Refining a minibinder against a Chryseobacterium DUF1801 protein

The target was a DUF1801 domain-containing protein from an unclassified Chryseobacterium: MEQYNPFVDEYIEKSQEFAQPILAHIREVVHEVCPEIEEAIKWKFPTFMYKGKILCSMVSFKAYCSMGFWLHDDMKTIKNLETDVEKTNMFSLGKITKLEDLPSKPLLKKIILEAVELTEMGVKLKKASPSKVEIEVPDYFQKV

The starting design was a helical minibinder of 94 residues: NEEEERRERLLEILEEFYFYLILGFGDEESMKRLEELLDELAELIKEGYDAGEDIFSEEVEEAIRLLYRMLKRYAEVSPRGKALFERFERIVNQ

This is the structural model for those sequences.
Amino acid sequence: MEQYNPFVDEYIEKSQEFAQPILAHIREVVHEVCPEIEEAIKWKFPTFMYKGKILCSMVSFKAYCSMGFWLHDDMKTIKNLETDVEKTNMFSLGKITKLEDLPSKPLLKKIILEAVELTEMGVKLKKASPSKVEIEVPDYFQKV
Amino acid sequence: NEEEERRERLLEILEEFYFYLILGFGDEESMKRLEELLDELAELIKEGYDAGEDIFSEEVEEAIRLLYRMLKRYAEVSPRGKALFERFERIVNQ
Repeated sequence: MEQYNPFVDEYIEKSQEFAQPILAHIREVVHEVCPEIEEAIKWKFPTFMYKGKILCSMVSFKAYCSMGFWLHDDMKTIKNLETDVEKTNMFSLGKITKLEDLPSKPLLKKIILEAVELTEMGVKLKKASPSKVEIEVPDYFQKV
Repeated sequence: NEEEERRERLLEILEEFYFYLILGFGDEESMKRLEELLDELAELIKEGYDAGEDIFSEEVEEAIRLLYRMLKRYAEVSPRGKALFERFERIVNQ
């Protein structure tokens, strides 16, 4: 099990110049909060694994970086963060083009810690909740 | 067995789709991958149906409901999100 994966090194090195310090900073803070963290490449993106489960991931797109948490729906520390990215990044920490776009280091540590605690508690991906939202259910949900 | 393997591949595809919805699909490569995932999803559903399998287990149905809600939110704010949502909806309703 590798805490530092050379394919994550390669991913950062091959990213654009603006992204390299952002991705390196995210990586550093994750390891500071969670010394047992392991690194993988999942679906071509750096992914941080805790006790065999996906904790969070980071990516460099053409114009911005993104950081997202597998259990985002259950995370209180993310709930009040403002995202300004055309609402298409409403499930992540937003569009990140410079270090200042990330939460402050103390806040980012709190966010990562919450994800670790939820993962240790065995929280799973949020299921279709018993929501009050009236949406059209695809027909296959109604048969059988 | 093949039915269980098909369900596992189906869940893997749905998980990868979820991953992109969390991080965003901020480049052409990500959008192309999402469309490839939709192609694969449609194929697996058809193959399972043709084989007489019950591929929509409770776990698969729950994943589909989660993605449906996330895609509906994207559809409200972007043309790309709307296109993905409409295609996803058609595939899972086949």

The binder laid its first helix across a largely aromatic site, formed by target W43, F45 and W70 together with strand residues such as S57 and V59. The loop after that helix reached target F61, while the third helix met target T88, M90 and F91. All structures and outcomes here were computed, not measured.

Round one tried Y18W/L23N. Binder Y18 had rested on target W70 and hydrogen-bonded to its backbone, while L23 lay against target S57, V59 and M67. The pair was predicted to make binding weaker. W18 kept the tyrosine's contacts, and N23 found hydrogen bonds to target S57 and the G68 backbone but left M67. Those bonds may not have repaid the cost of burying an amide.

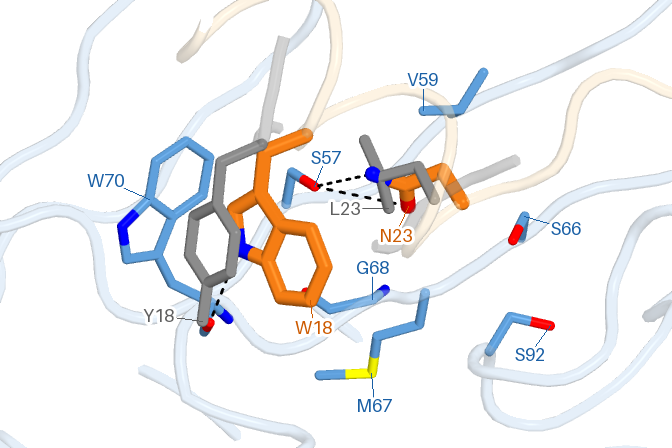
L23N and Y18W near target S57, V59 and W70, with old side chains gray, new ones orange and target residues blue. Only one of the repeated predictions is pictured each time, with dashes for its possible hydrogen bonds; the text follows the consensus of the predictions, so the two can differ.

Round two brought F19Y/G26A/I64V/R69H. Binder F19 had sat among target W43, F45, S57 and W70, G26 had grazed target F61 and Y64, I64 had touched target F141, and R69 had no steady partner. These changes gave a greatly compromised predicted affinity. The binder shifted, Y19 reached target K42 and I54, and V64 lost contact. The added hydroxyl may have suited the aromatic pocket poorly, though four changes shared the blame.

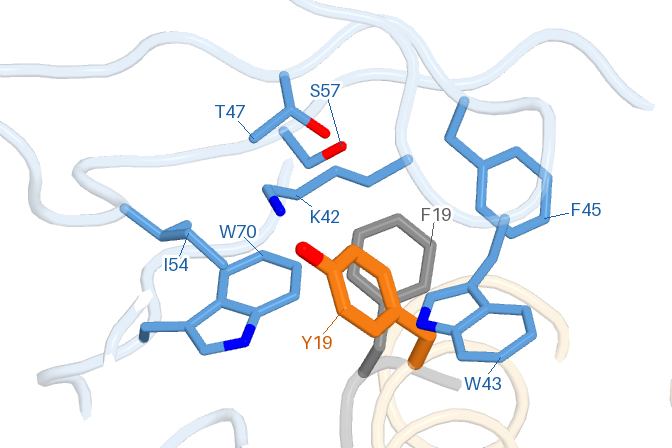
F19Y among target K42, W43, F45, I54 and W70.

Round three tested Y20W/I22H/G26Y/M70W. In the binder, Y20 had leaned on target F45, I22 on target G68, W70 and H72, and M70 on target F91, with G26 skimming the surface. So here was the deal with this variant: it was predicted to bind much worse. The binder moved, W20 left target F45, and H22 left target H72. Perhaps the site could not take so much extra bulk.

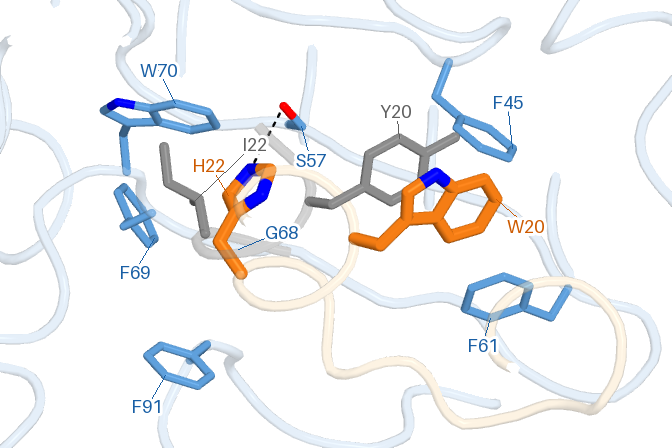
I22H and Y20W near target F45, F61, G68 and W70.

Round four made D27A/E62A. Binder D27 had touched target F61, and E62 had no lasting contact. Predicted binding surpassed that of the running best, and both changes were carried forward. A27 lay against target F61 and Y64, with a backbone hydrogen bond to the latter. As the binder resettled, its I22 and E29 gained hydrogen bonds to the backbones of target S92 and K62, respectively. Removing a short, charged side chain plausibly let the loop sit closer, although D27A was never tested alone.

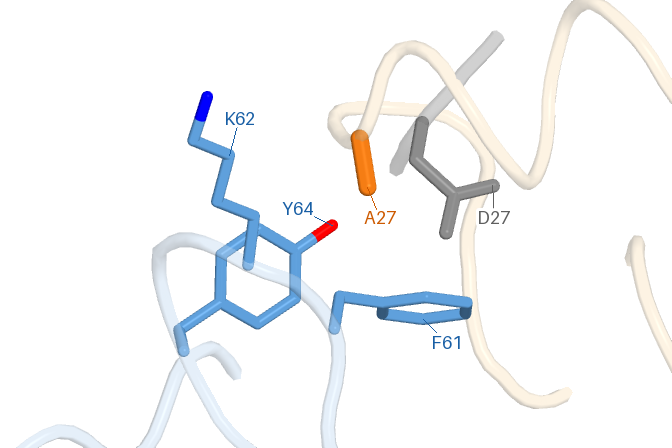
D27A beside target F61, K62 and Y64.

Round five introduced E16L/Y74L. Binder E16 had touched target W43, while Y74 now covered target K87, T88, M90 and F91 and hydrogen-bonded to the M90 backbone. What we saw in the prediction was far looser binding. L16 still met target W43, but L74 kept only target M90 and F91, and several backbone hydrogen bonds around the binder's loop disappeared. The tyrosine's reach and hydroxyl had probably helped secure this edge.

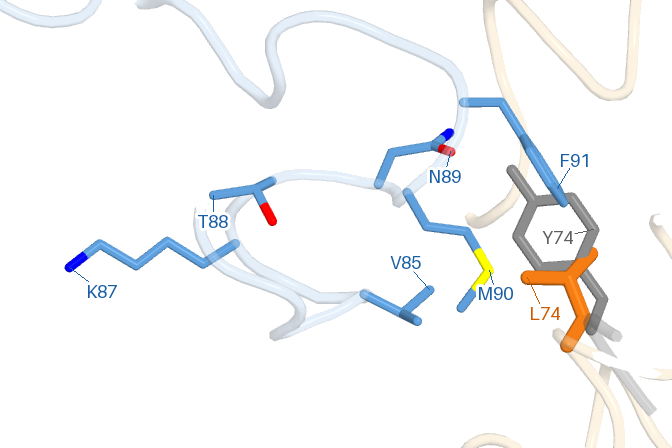
Y74L near target K87, T88, M90 and F91.

Round six tried E29V/M70L. Binder E29 had rested on target F61 while bonding to the K62 backbone, and M70 had met target F91. The resulting binder was expected to grip less firmly than the running best. L70 kept its partner, but V29 had none and the binder shifted. Valine is short and cannot hydrogen-bond through its side chain, which may explain the loss.

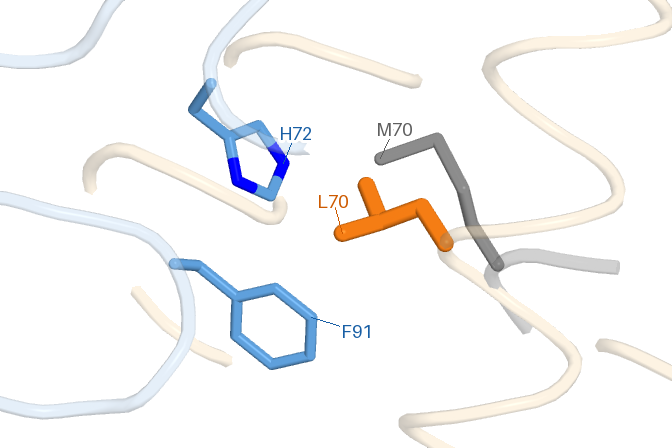
M70L beside target H72 and F91.

Round seven combined E12Y/F19Y/Y20I/E29D. Binder E12 had brushed target W43, F19 had occupied the pocket beside it, Y20 had touched target F45 and F61, and E29 had met target F61 and K62. The set made predicted binding much weaker. Y12 and Y19 gained hydrogen bonds to target W43 and S57, respectively, but I20 and D29 lost their contacts. Shortening those two side chains likely cost more than the new bonds returned.

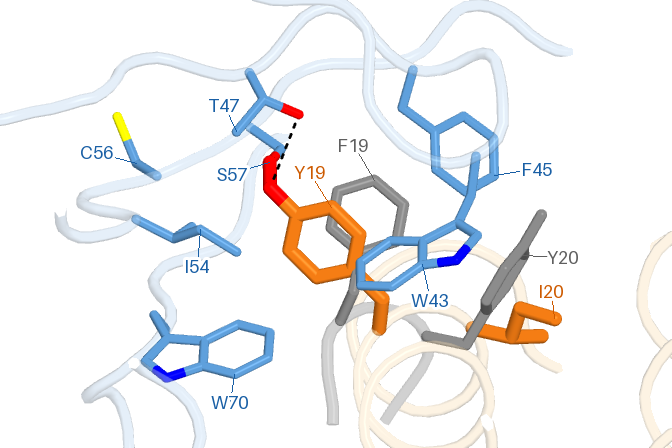
F19Y and Y20I near target W43, F45, S57 and W70.

Round eight tested L21K/E29M. Binder L21 had only grazed target F91, and E29 still joined target F61 and K62. The modelled affinity was severely compromised. K21 formed a salt bridge with target D73, while M29 kept target F61 without the hydrogen bond. The binder shifted and lost backbone bonds to target N89 and S92, which an exposed salt bridge apparently could not offset.

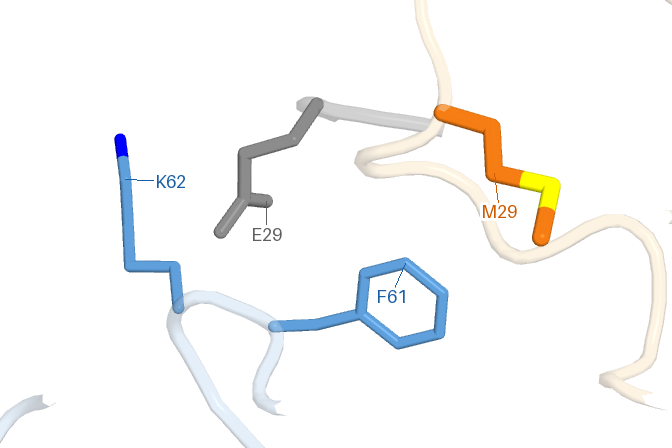
E29M beside target F61 and K62.

Round nine made F25G/A27E. Binder F25 had lain on target T88, backbone bonded to backbone, and A27 had touched target F61 and Y64. This variant was predicted to bind far worse. E27 kept both neighbours, but G25 lost target T88. Glycine removes the ring and makes a loop more flexible, so it was the likelier culprit.

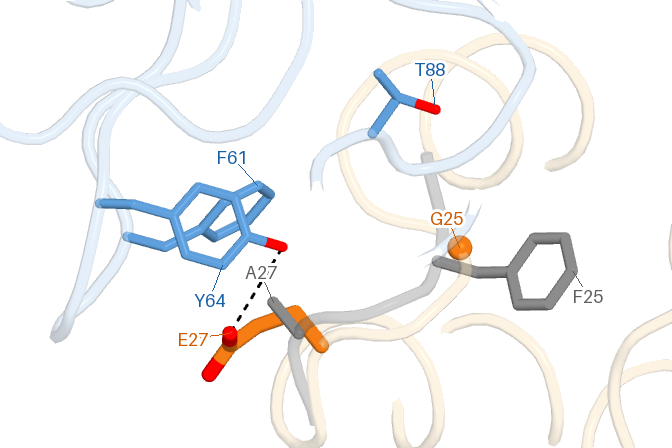
A27E and F25G near target F61, Y64 and T88.

Round ten brought E12P/E59M/R73K/Y74F. Binder E12 had skimmed target W43, E59 had no steady partner, and R73 and Y74 had shared target M90 and F91. Computed binding trailed that of the running best. K73 kept its contacts, whereas F74 lost target K87, T88 and the hydrogen bond to M90. That may have contributed, as may placing proline in a helix.

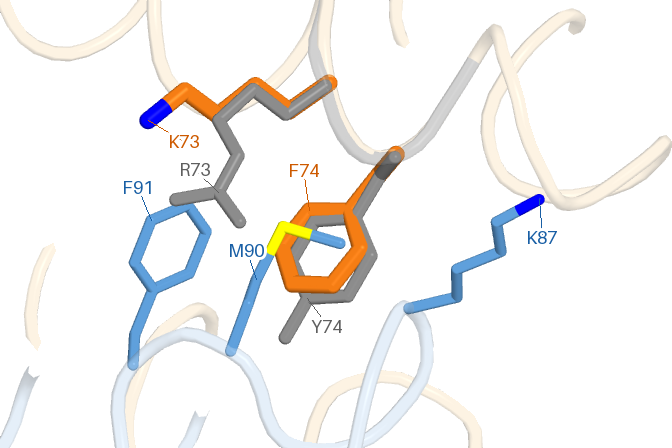
Y74F and R73K near target K87, M90 and F91, with the old binder laid onto the new pose.

Round eleven introduced R65E/M70F. Binder R65 had lightly touched target V137 and F141, and M70 had rested on target F91. The prediction showed looser binding. E65 had no steady partner and F70 still met target F91, small differences that do not explain the decline.

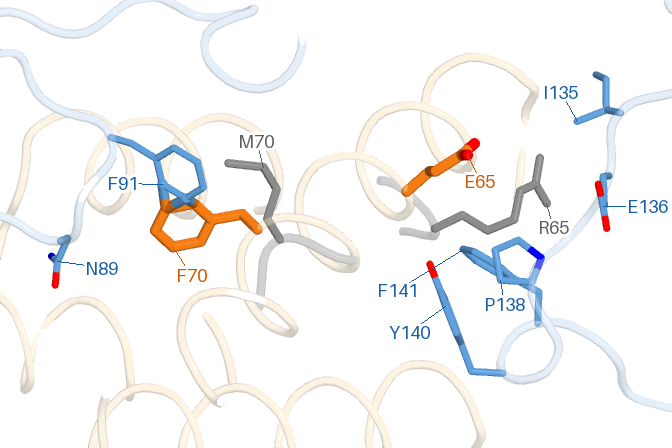
R65E and M70F with target F91, P138 and F141.

Round twelve tried F25Y/Y74Q. Both binder residues had touched target T88, with Y74 also spanning target K87, M90 and F91. The pair yielded a binder predicted to grip less firmly. Y25 behaved like the phenylalanine. Q74 hydrogen-bonded to the target K87 backbone but left T88, and binder R73 lost its hold on target M90 and F91. The ring at 74 may have supported its neighbour too.

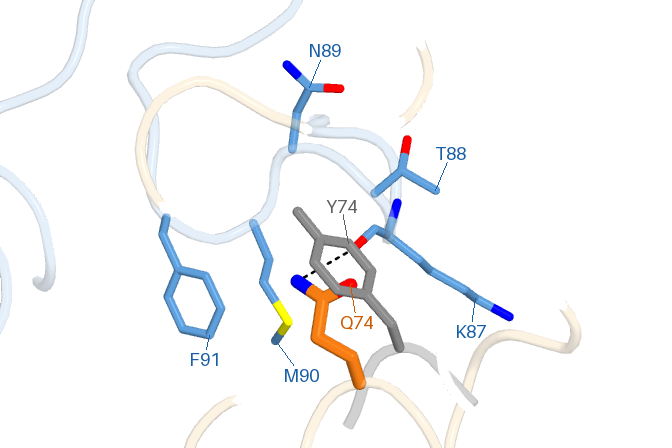
Y74Q near target K87, T88, M90 and F91.

Round thirteen tested F19L/Y74F. Binder F19 had touched target W43, F45 and S57, and Y74 had held the target loop from K87 to F91. Together the changes made essentially no difference to predicted binding, and the running best stayed. L19 kept the pocket and added target W70, while F74 again lacked the hydrogen bond. A gain at one position may have cancelled a loss at the other.

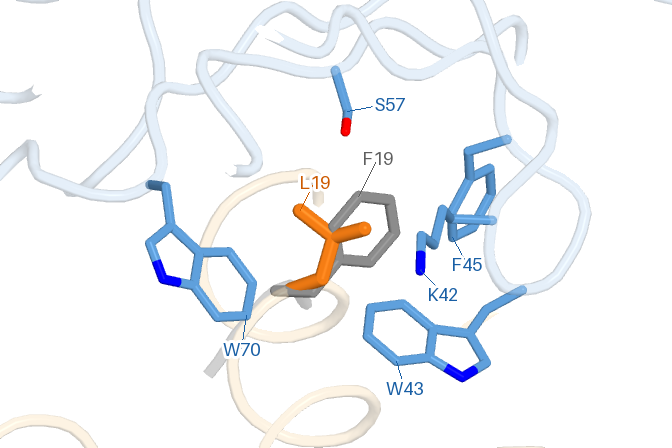
F19L among target W43, F45, S57 and W70.

Round fourteen made G24Q/R65W. Binder G24 had hovered by target F61, T88 and N89, and R65 by target V137 and F141. The expected affinity was badly compromised. Q24 met target F61 and W65 met target I135 and P138, but the binder shifted and lost backbone bonds to target N89 and S92. Possibly the turn needed glycine's small size and flexibility.

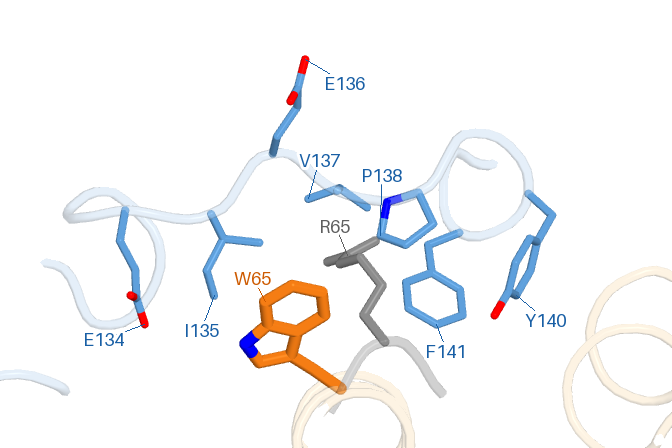
R65W near target I135, V137, P138 and F141.

Round fifteen brought E29D/Y74H. Binder E29 had reached target F61 and K62, and Y74 had lain along target K87, T88, M90 and F91. This variant bound worse in the prediction. D29 had no steady contact, and H74 kept only target M90 and F91. Both replacements were probably too short for the old hydrogen bonds.

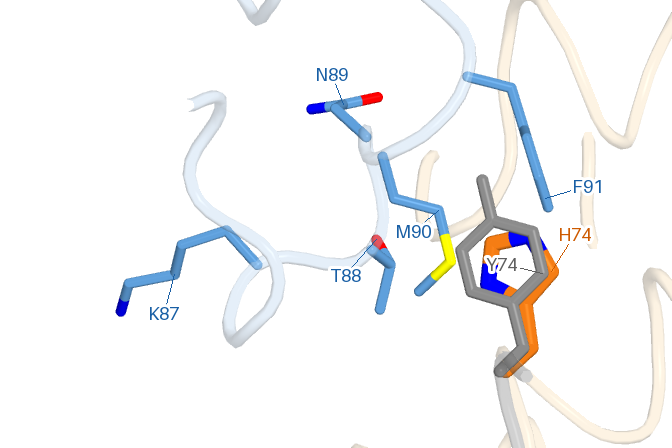
Y74H near target K87, T88, M90 and F91.

Round sixteen introduced Y18R/F19L. Binder Y18 had touched target W70 and H72, and F19 had met target W43, F45 and S57. Modelled binding surpassed that of the running best, so both changes were kept. R18 preserved the packing and backbone hydrogen bond at target W70, and L19 again added that tryptophan to its contacts. Arginine can lie favorably against an aromatic ring, and leucine may have fitted the pocket better, but their contributions were not separated.

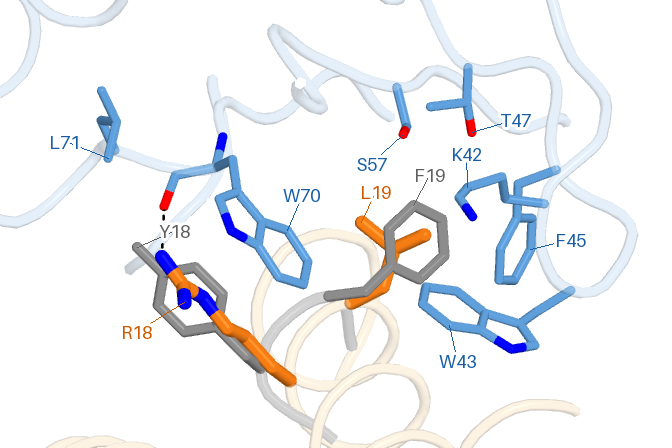
F19L and Y18R near target W43, F45, S57 and W70.

Round seventeen tried L23D/G26F. Binder L23 had nestled among target F45, S57, V59, S66 and M67, and G26 had shared a backbone hydrogen bond with target T88. What we saw was much looser predicted binding. F26 had no lasting contact, and D23, much like the earlier asparagine, traded packing for hydrogen bonds to target S57 and G68. Burying a charge there was probably costly.

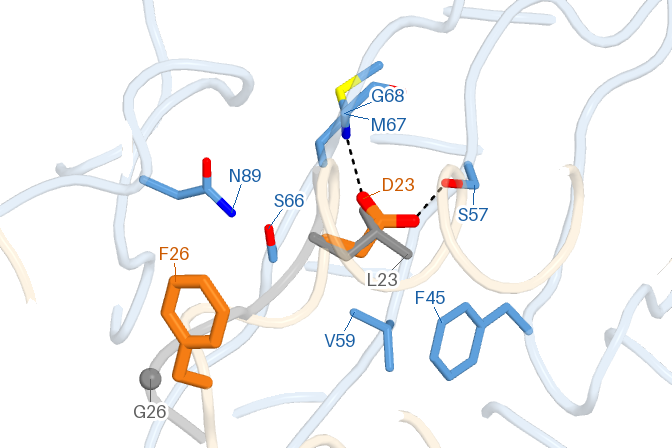
L23D and G26F near target F45, S57, V59, M67 and N89.

Round eighteen tested I22F/M70L. Binder I22 had fitted against target G68, W70 and H72, and M70 against target H72 and F91. The resulting binder was predicted to grip far less firmly. L70 kept both partners, while F22 left target G68 for F91. As with histidine earlier, a ring seemed a poor substitute for isoleucine, though leucine at 70 had also appeared in a losing variant.

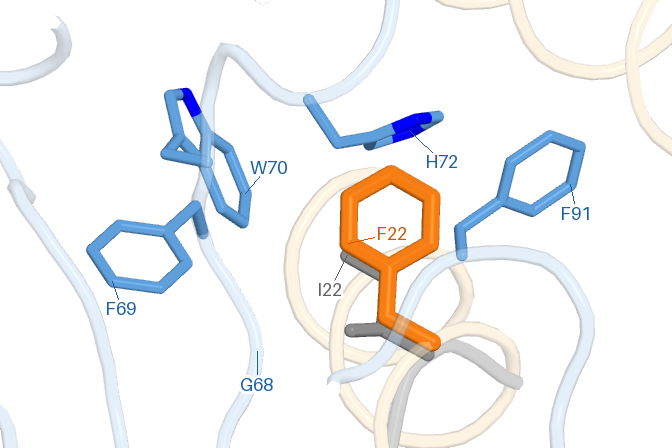
I22F near target G68, W70, H72 and F91.

Round nineteen combined E15Q/G26E/A27E/S30I. Binder E15 had touched target W43 and W70, G26 had bonded to the target T88 backbone, A27 had rested on target F61, and S30 had just brushed it. The set made predicted binding stronger and became the running best. Q15 kept its contacts. E26 gained a salt bridge with target K95 and a hydrogen bond to target Y64, E27 bonded to the target K62 backbone, and I30 settled on target F61. The long acidic side chains likely suited this lysine-bearing edge. Seeing A27E here also strengthened the suspicion against F25G in round nine.

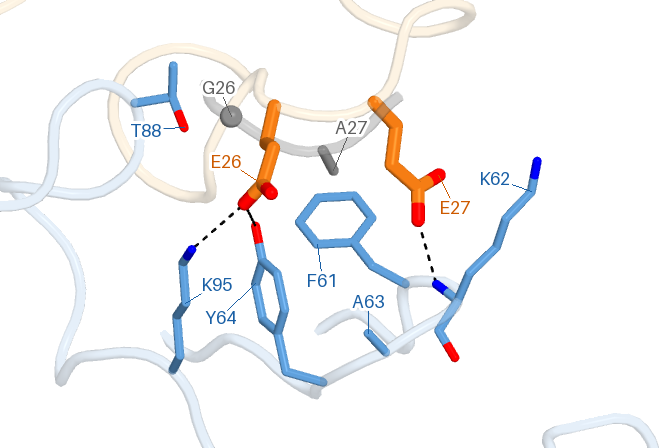
A27E and G26E near target F61, K62, Y64 and K95.

That design was the overall best, with a confidently modelled interface and much stronger predicted binding than the start. Its net changes were E15Q/Y18R/F19L/G26E/D27E/S30I/E62A.

Its sequence was: NEEEERRERLLEILQEFRLYLILGFEEEEIMKRLEELLDELAELIKEGYDAGEDIFSEEVEAAIRLLYRMLKRYAEVSPRGKALFERFERIVNQ

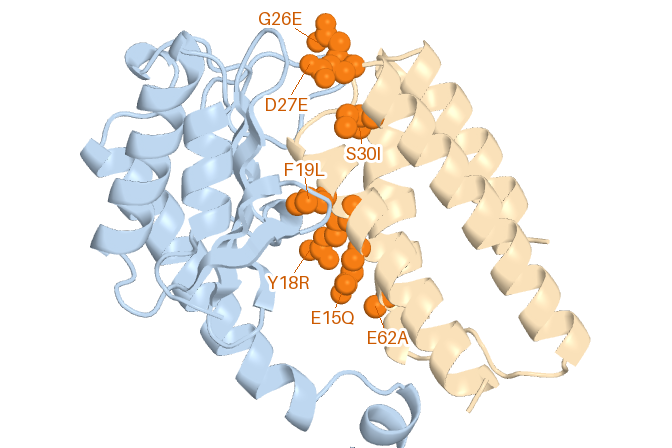
The final complex, with the target pale blue, the binder pale orange and side chains that differ from the start as orange spheres.

So what did this target want? Every round changed several residues, so the lessons remain inferences. At the center, the predictions favored aliphatic side chains on the binder: L19 against target W43 and W70, I22 over target G68, and L23 against target V59 and M67. Around them, they favored binder R18 bonding to the target W70 backbone and an aromatic Y20 on target F45.

In the binder's loop and just beyond, they favored keeping G24, F25 and E29, with glutamates at 26 and 27 facing target K95 and K62, and I30 on target F61. On the third helix, they favored M70 on target F91, and Y74, whose ring and hydroxyl together engaged the target loop around M90.

The predictions argued against variants with tyrosine at binder position 19, rings at 22 or 26, polar residues at 23, or shorter side chains at 29 and 74. New hydrogen bonds or salt bridges repeatedly failed to rescue designs that had given up existing packing or backbone contacts.